# Editing a nanobody against a bacterial DUF2325 protein

The nanobody covers a patch of a bacterial DUF2325 domain-containing protein made of a helix, a short loop and a strand. The helix presents hydrophobic side chains flanked by arginines, while the strand offers backbone hydrogen bonds.

Target sequence: MCAALIGGMSRLKREYAEAAKALGVTLKVFDGNESYIADRIGQTECLILFTGKLSHKARSEAMRHAVRNGIPVRQCHSSGISSLRQCLNDITNNR

Starting nanobody: QVQLQESGGGLVQAGGSLRLSCAASGFTFSLFFMGWYRQAPGKEREFVAAILDTGEPVYADSVKGRFTISRDNAKNTVYLQMNSLKPEDTAVYYCAAHDVSETSSDIYWGQGTQVTVSS

Predicted structure:
Amino acid sequence: MCAALIGGMSRLKREYAEAAKALGVTLKVFDGNESYIADRIGQTECLILFTGKLSHKARSEAMRHAVRNGIPVRQCHSSGISSLRQCLNDITNNR
Amino acid sequence: QVQLQESGGGLVQAGGSLRLSCAASGFTFSLFFMGWYRQAPGKEREFVAAILDTGEPVYADSVKGRFTISRDNAKNTVYLQMNSLKPEDTAVYYCAAHDVSETSSDIYWGQGTQVTVSS
């Protein structure tokens, strides 16, 4: 499974990707400050948004990308590794 | 259970107008993106318009200025006003509901309504 995480803490990007890989998820990680984030997301099967650190503009860009491409979105207010692990467990266990 | 029912399709001449409706039940309407997608025979489904949970509309470039999406939360209904219709707008139009809550990421689809635009 390939997913994108947007709005996480920049210092945790490696840890996010490692936690996702342990659950069988290839995770592209964005902190939400990237220019042209919709183009950078590319081909993903799910978006995960950490909304607590995410600007309104970045959230809207990600959401527009999701609707334009029919991509499921999961929002989380917490941005820690345990929060990501829980979100990914819920997504993958529903499969 | 989430249910979506489209209505308002039909046959119309080029330059004409139609208004599609999508009545929704089985969820908290304000927690979903509502959108319209279309599929012509032999083509892939394509995005038409959506209204985000914030009320922000999003349009495909091919329909900007001609189509308007709106929602009525009291009636759990999303509308697509289609003006200045062209033969290339002919397709089955599907309503979709995108669950963006913190507990789900599912997308639900209606059965579709046919729109045919003759020249």
């Amino acid at each position: 499974m390939c997913a994108a995480l947007i709005g996480g803490m920049s210092r945790l990007k490696r840890e996010y990707a490692e936690a996702a890989k342990a659950l069988g998820v290839t995770l592209k990680v964005f902190d939400g400050n990237e220019s042209y984030i919709a183009d950078r997301i590319g081909q993903t099967e799910c978006l995960i948004l950490f909304t607590g650190k995410l600007s309104h503009k970045a959230r809207s860009e990600a959401m527009r990308h999701a609707v334009r491409n029919g991509i499921p979105v999961r929002q989380c207010h917490s941005s820690g590794i345990s929060s990501l692990r829980q979100c990914l467990n819920d997504i993958t266990n529903n499969r | 259970q989430v249910q979506l029912q489209e209505s308002g399709g039909g046959l119309v001449q080029a330059g004409g107008s139609l208004r599609l409706s999508c009545a929704a039940s089985g969820f908290t309407f304000s927690l979903f993106f509502m959108g319209w997608y279309r599929q012509a025979p032999g083509k892939e489904r394509e995005f038409v318009a959506a209204i985000l949970d914030t009320g922000e509309p999003v349009y495909a470039d091919s329909v900007k200025g001609r189509f308007t999406i709106s929602r009525d939360n009291a009636k759990n209904t999303v509308y697509l006003q289609m003006n200045s219709l062209k033969p290339e707008d002919t397709a089955v139009y599907y309503c979709a509901a995108h669950d963006v809550s913190e507990t789900s990421s599912d997308i639900y689809w209606g059965q579709g309504t046919q729109v045919t635009v003759s020249s």

The nanobody's CDR1, CDR2 and framework meet the target helix around Met63 and Val67, and CDR3 follows the target from Gly70 to His77. Numbering is sequential along each chain, without an antibody scheme.

Every structure and outcome here is a computed prediction, not a laboratory measurement. Each variant edits the nanobody that is the best design so far.

## V58S

Problem: Val58 in CDR2 rests against target Arg64, Val67 and Arg68. How does the V58S variant bind compared with the starting design?

Solution: It is predicted to bind more weakly, so Val58 stays. The variant has no reliable modelled placement. A small polar serine probably cannot replace valine's hydrophobic contact with the helix.

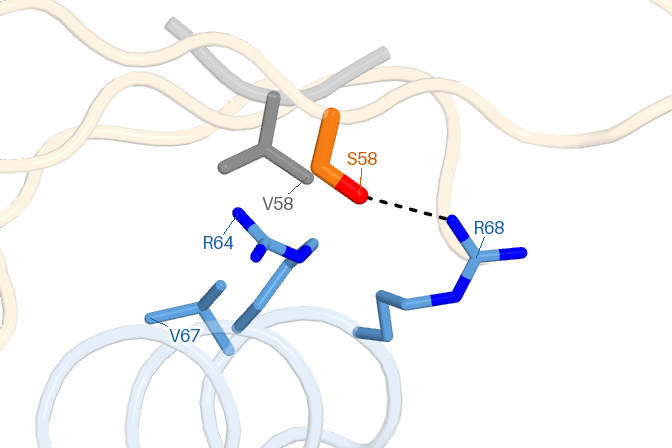
V58S beside target Arg64, Val67 and Arg68, with the old side chain gray, the new one orange and target residues blue. The close-ups each come from a single predicted structure, whose polar contacts are dashed; the discussion ignores those that don't recur across predictions.

## S105D

Problem: Ser105 in CDR3 lies against target Pro72, Val73 and Arg74. Does S105D improve, impair or maintain binding?

Solution: It is predicted to impair binding severely and is dropped. No dependable binding arrangement emerges. Despite the nearby arginine, this close-fitting spot may not accept a larger, charged group.

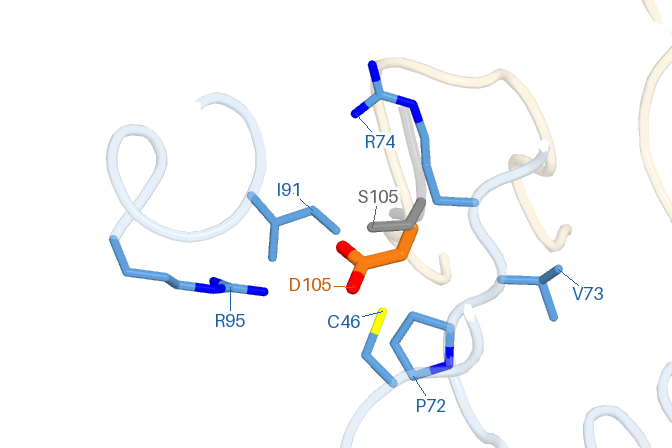
S105D laid onto the earlier design's pose, near target Pro72, Val73 and Arg74.

## E56W

Problem: Glu56 in CDR2 forms a salt bridge with target Arg64. Would E56W compromise the nanobody's hold?

Solution: Yes, the predicted hold is far weaker, so Glu56 stays. The variant's placement is uncertain. Tryptophan cannot form the salt bridge, and its bulk may add to the cost.

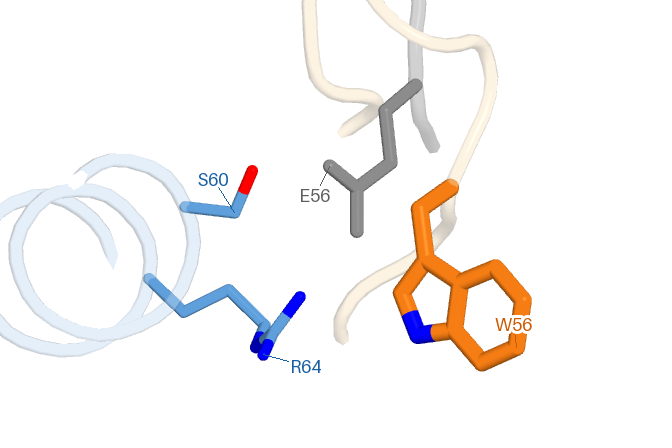
E56W with target Ser60 and Arg64.

## V100I

Problem: Val100 in CDR3 contacts target Val73 and makes a backbone hydrogen bond to target Gln75. Would V100I count as affinity maturation?

Solution: Yes, predicted affinity rises, and V100I is carried forward. Isoleucine keeps both interactions. Its extra carbon may fit the surface better, though the unchanged contacts do not explain the gain.

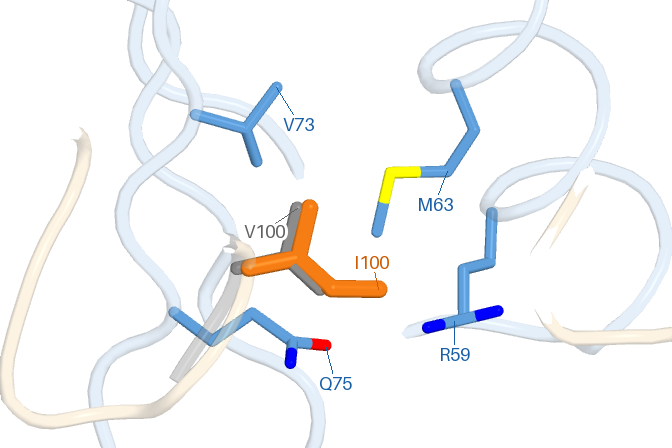
V100I with target Met63, Val73 and Gln75.

## S101A

Problem: Ser101 in CDR3 only grazes target Arg74 and Gln75. Does S101A damage the interface?

Solution: Yes, predicted binding suffers greatly, so Ser101 stays. Alanine makes no lasting contact, and the nanobody shifts. Its Ala50, His98 and Ile100 lose their packing against target Val67, Gly70 and Val73, respectively. The serine hydroxyl may help hold CDR3 in shape.

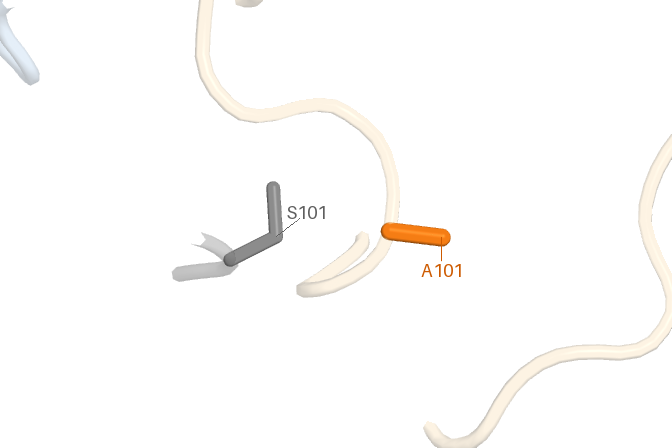
S101A, with the old binder laid onto the new pose.

## I100S

Problem: Ile100 touches target Val73, and its backbone hydrogen-bonds to target Gln75. How does the I100S variant bind compared with the best design so far?

Solution: Predicted binding is about the same, and Ile100 stays. Serine keeps both interactions and adds hydrogen bonds to target Gln75 and the Val73 backbone. Nanobody Ser101 and Glu102 also gain backbone bonds to Gln75. These gains may offset the packing that nanobody Phe33, His98 and Glu102 lose against target Val67, Gly70 and Gln75, respectively.

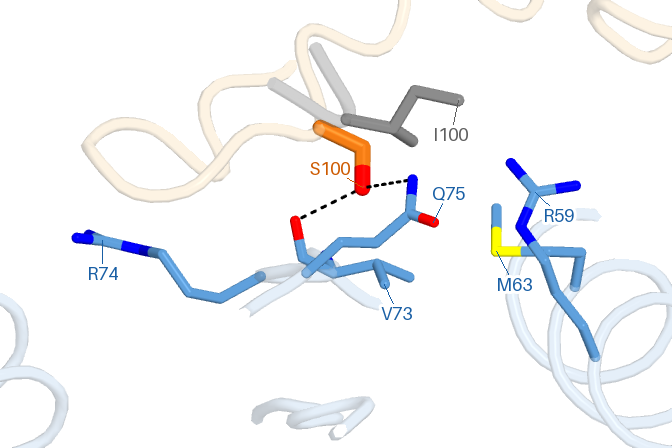
I100S with target Val73, Arg74 and Gln75.

## E56Y

Problem: Nanobody Glu56 pairs its charge with target Arg64. Is E56Y likely to improve, impair or maintain binding?

Solution: It is expected to impair binding and is set aside. Tyrosine only brushes the arginine. As with tryptophan, an aromatic ring seems a poor substitute for the salt bridge.

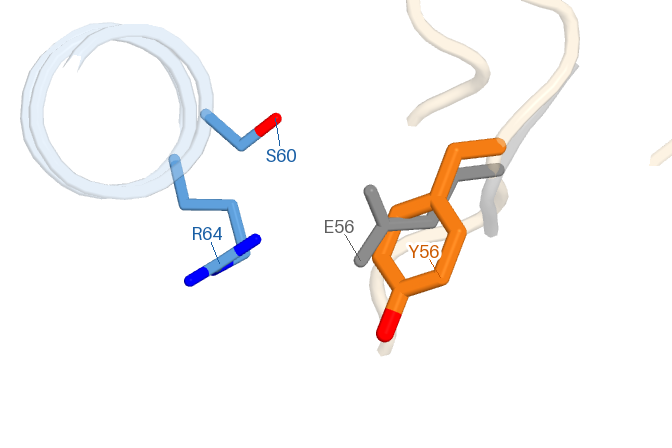
E56Y with target Ser60 and Arg64.

## H98F

Problem: His98 in CDR3 sits against target Val67 and Gly70, where the helix gives way to the loop. Would H98F compromise the hold?

Solution: No, the hold is predicted to tighten, and H98F joins V100I. Phenylalanine keeps both contacts and also reaches target Ile71. A larger, nonpolar ring probably suits this hydrophobic corner better than polar histidine.

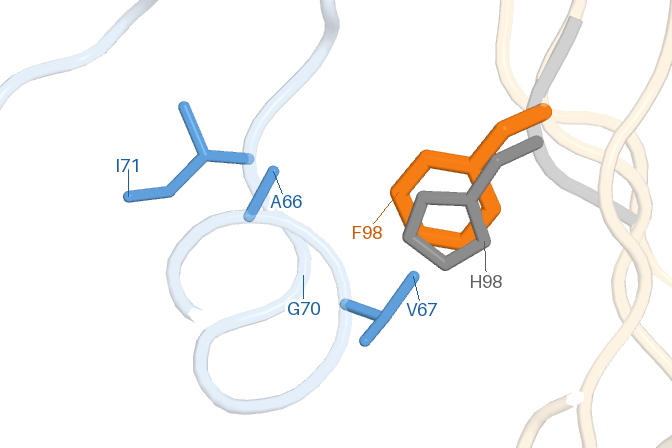
H98F with target Ala66, Val67, Gly70 and Ile71.

## Y59L

Problem: Tyr59 in CDR2 hydrogen-bonds through its backbone to target Arg68. Is Y59L an affinity-maturing edit?

Solution: No, predicted affinity stays roughly flat, and Tyr59 remains. Leucine makes the same bond, which probably explains why the side chain matters little.

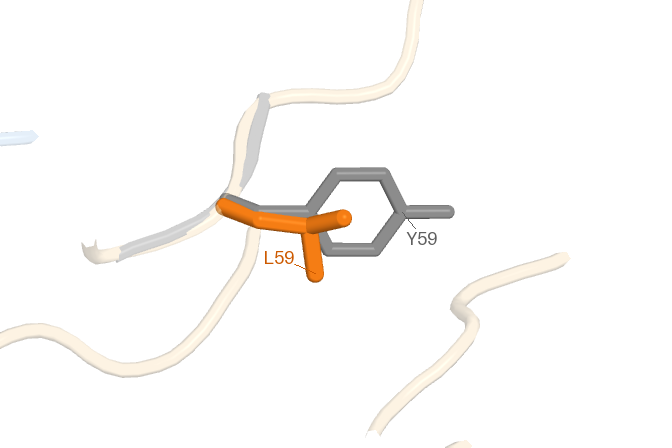
Y59L, with no target residue close enough to draw.

## S104W

Problem: Ser104 in CDR3 makes glancing contact with target Val73 and Arg74. Does S104W harm the interface?

Solution: Yes, modelled binding suffers badly, and the edit is discarded. The variant cannot be placed reliably on the target. Tryptophan may be too large for the space, or may distort CDR3.

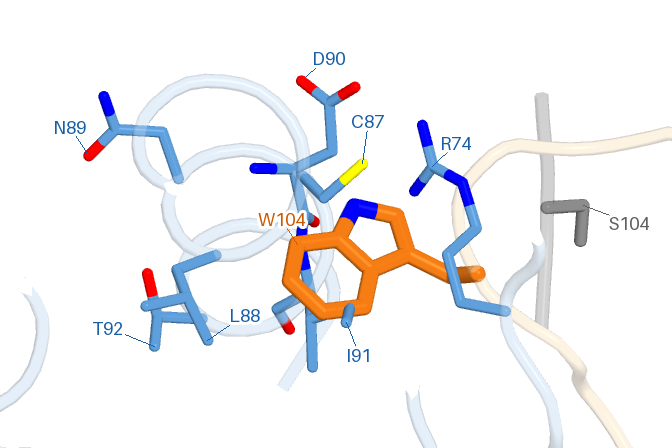
S104W laid onto the earlier design's pose, near target Arg74 and Cys87 through Thr92.

## I100F

Problem: Ile100 now contacts target Met63 and Val73 and keeps its backbone bond to target Gln75. How does the I100F variant compare with the best design so far?

Solution: It is predicted to bind more weakly, so Ile100 stays. Phenylalanine keeps the Val73 contact and the backbone bond but trades target Met63 for Pro72. Nanobody Ser101 gains a backbone bond to Gln75, while nanobody Phe98 loses target Gly70. The ring may be too bulky to sit as the smaller residues do.

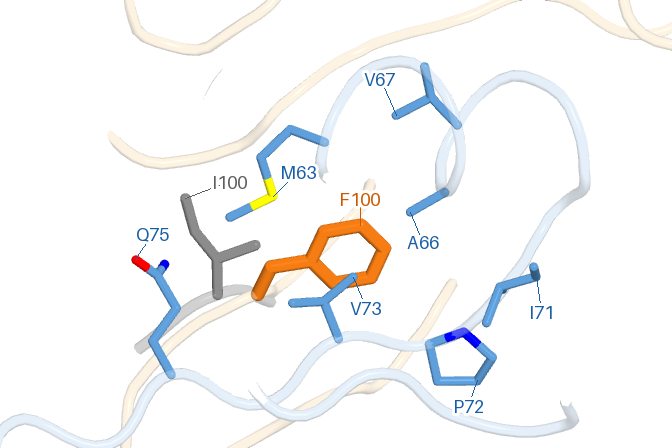
I100F with target Met63, Pro72, Val73 and Gln75.

## D106G

Problem: Asp106 in CDR3 has no consistent contact with the target. Does D106G improve, impair or maintain binding?

Solution: It is predicted to roughly maintain binding and is not adopted. Glycine skims target Pro72. Nanobody Ile107 gains contact with target Gly70, while nanobody Ser105 loses target Pro72 and Val73, changes that may balance out.

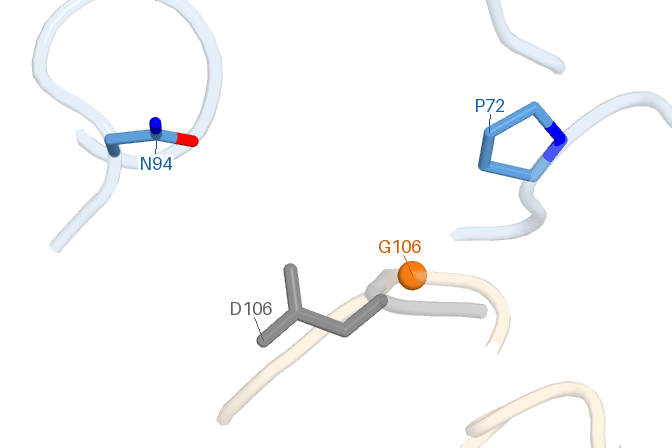
D106G with target Pro72 and Asn94.

## F33P

Problem: Phe33 in CDR1 leans on target Met63 and Val67. Would F33P loosen the nanobody's hold?

Solution: No, the predicted hold tightens, and F33P is kept alongside V100I and H98F. Proline touches only Met63, and nanobody Ile107 gains contact with target Gly70. The contacts alone do not explain the improvement. A compact, rigid proline may steady CDR1 or leave its neighbours more room.

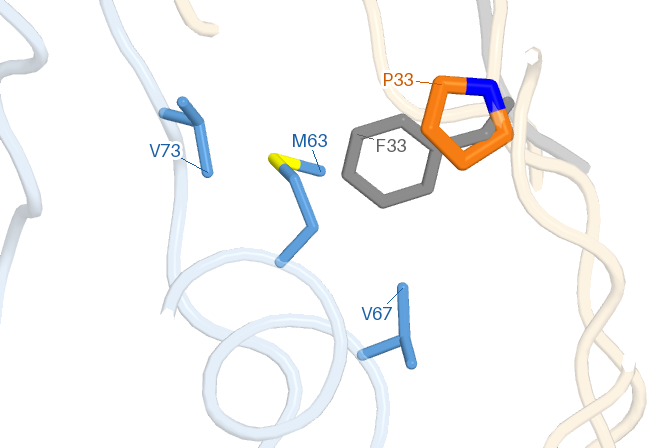
F33P with target Met63, Val67 and Val73.

## Y59F

Problem: Nanobody Tyr59 meets target Arg68 through a backbone hydrogen bond. Would Y59F mature affinity?

Solution: No, computed affinity is about level, so Tyr59 stays. Phenylalanine preserves the bond, and the tyrosine hydroxyl appears dispensable.

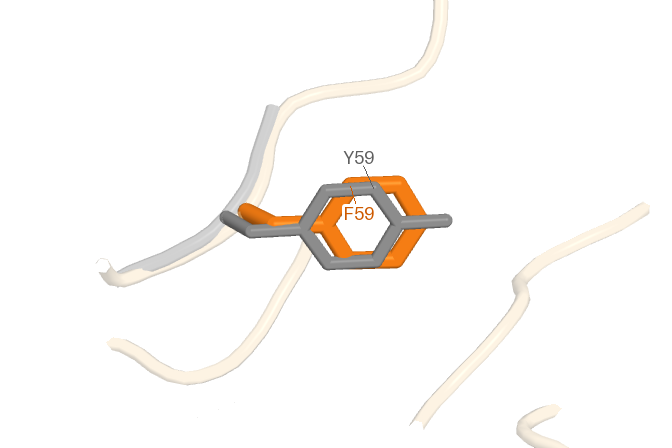
Close-up of Y59F on the nanobody.

## Y59S

Problem: The backbone of nanobody Tyr59 bonds to target Arg68. Does Y59S damage the interface?

Solution: No, binding is expected to hold about steady, and Tyr59 is retained. The bond survives with serine too, suggesting that this position contributes mainly through its backbone.

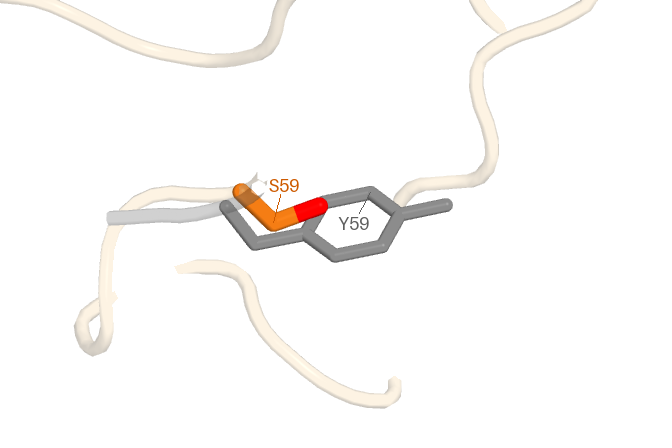
Close-up of Y59S on the nanobody.

## T54D

Problem: Thr54 in CDR2 lightly touches target Arg59. How does the T54D variant bind relative to the best design so far?

Solution: It is predicted to bind about as well, and Thr54 stays. Aspartate only grazes target Ser60 and forms no salt bridge with Arg59, so its charge probably adds little.

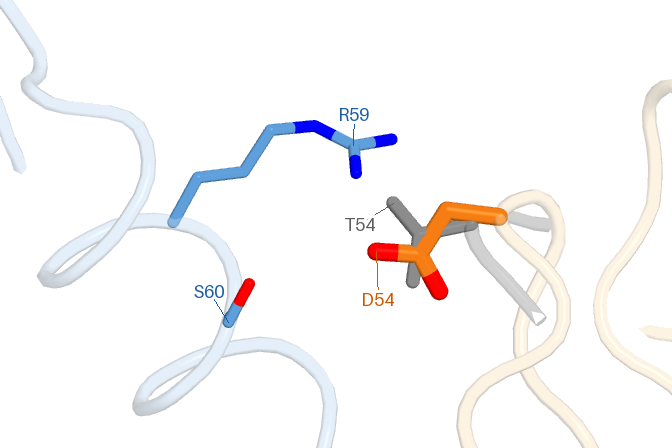
T54D with target Arg59 and Ser60.

## S105A

Problem: Nanobody Ser105 nestles against target Pro72, Val73 and Arg74. Would S105A improve, impair or maintain binding?

Solution: Predicted binding is roughly maintained, and Ser105 stays. Alanine keeps only the Arg74 contact. The hydroxyl seems unnecessary, which suggests that aspartate's cost comes from its size or charge.

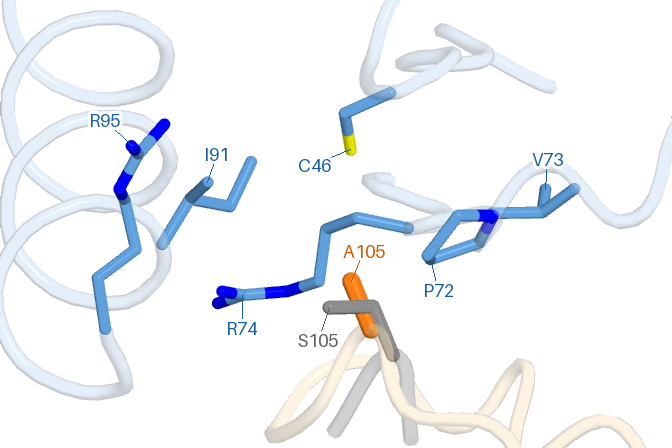
S105A with target Pro72, Val73 and Arg74.

## F33P+H98F+V100I

The best design overall carries F33P+H98F+V100I. It is predicted to bind far better than the starting nanobody, and its interface is modelled with confidence.

Final nanobody: QVQLQESGGGLVQAGGSLRLSCAASGFTFSLFPMGWYRQAPGKEREFVAAILDTGEPVYADSVKGRFTISRDNAKNTVYLQMNSLKPEDTAVYYCAAFDISETSSDIYWGQGTQVTVSS

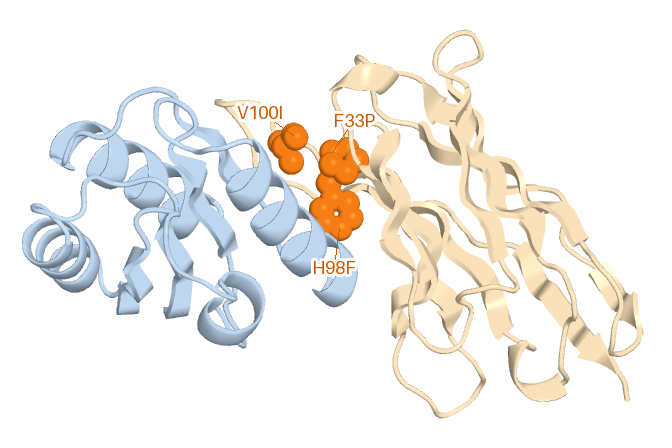
The whole final complex, with the target pale blue, the nanobody pale orange and side chains that differ from the start as orange spheres.

## What this target wants from a binder

At the helix, the predictions favor nonpolar cover for target Met63 and Val67, supplied by nanobody Pro33, Phe47, Ala50, Leu52, Val58 and Phe98. Size preferences are local: phenylalanine is favored over histidine at 98, but proline over phenylalanine at 33. Around this patch, nanobody Asp53 and Glu56 form salt bridges with target Arg59 and Arg64, and nanobody Tyr37 bonds to the Val67 backbone. Nanobody position 59 reaches target Arg68 through its backbone and accepts varied side chains.

Along the loop and strand, the predictions favor a CDR3 that keeps backbone bonds from positions 100 and 102 to target Gln75 and Arg74, with its Ile107 against target Gly70 and Pro72. Nanobody position 100 does best with isoleucine or serine, apparently by different means, and position 105 suits a small, neutral residue.

The predictions argue against swapping the nanobody's Glu56 for an aromatic residue, its Val58 for serine or its Ser105 for aspartate, and against bulky rings at 100 or 104. They also favor keeping Ser101, which shows that a nanobody residue with little target contact is not always free to change.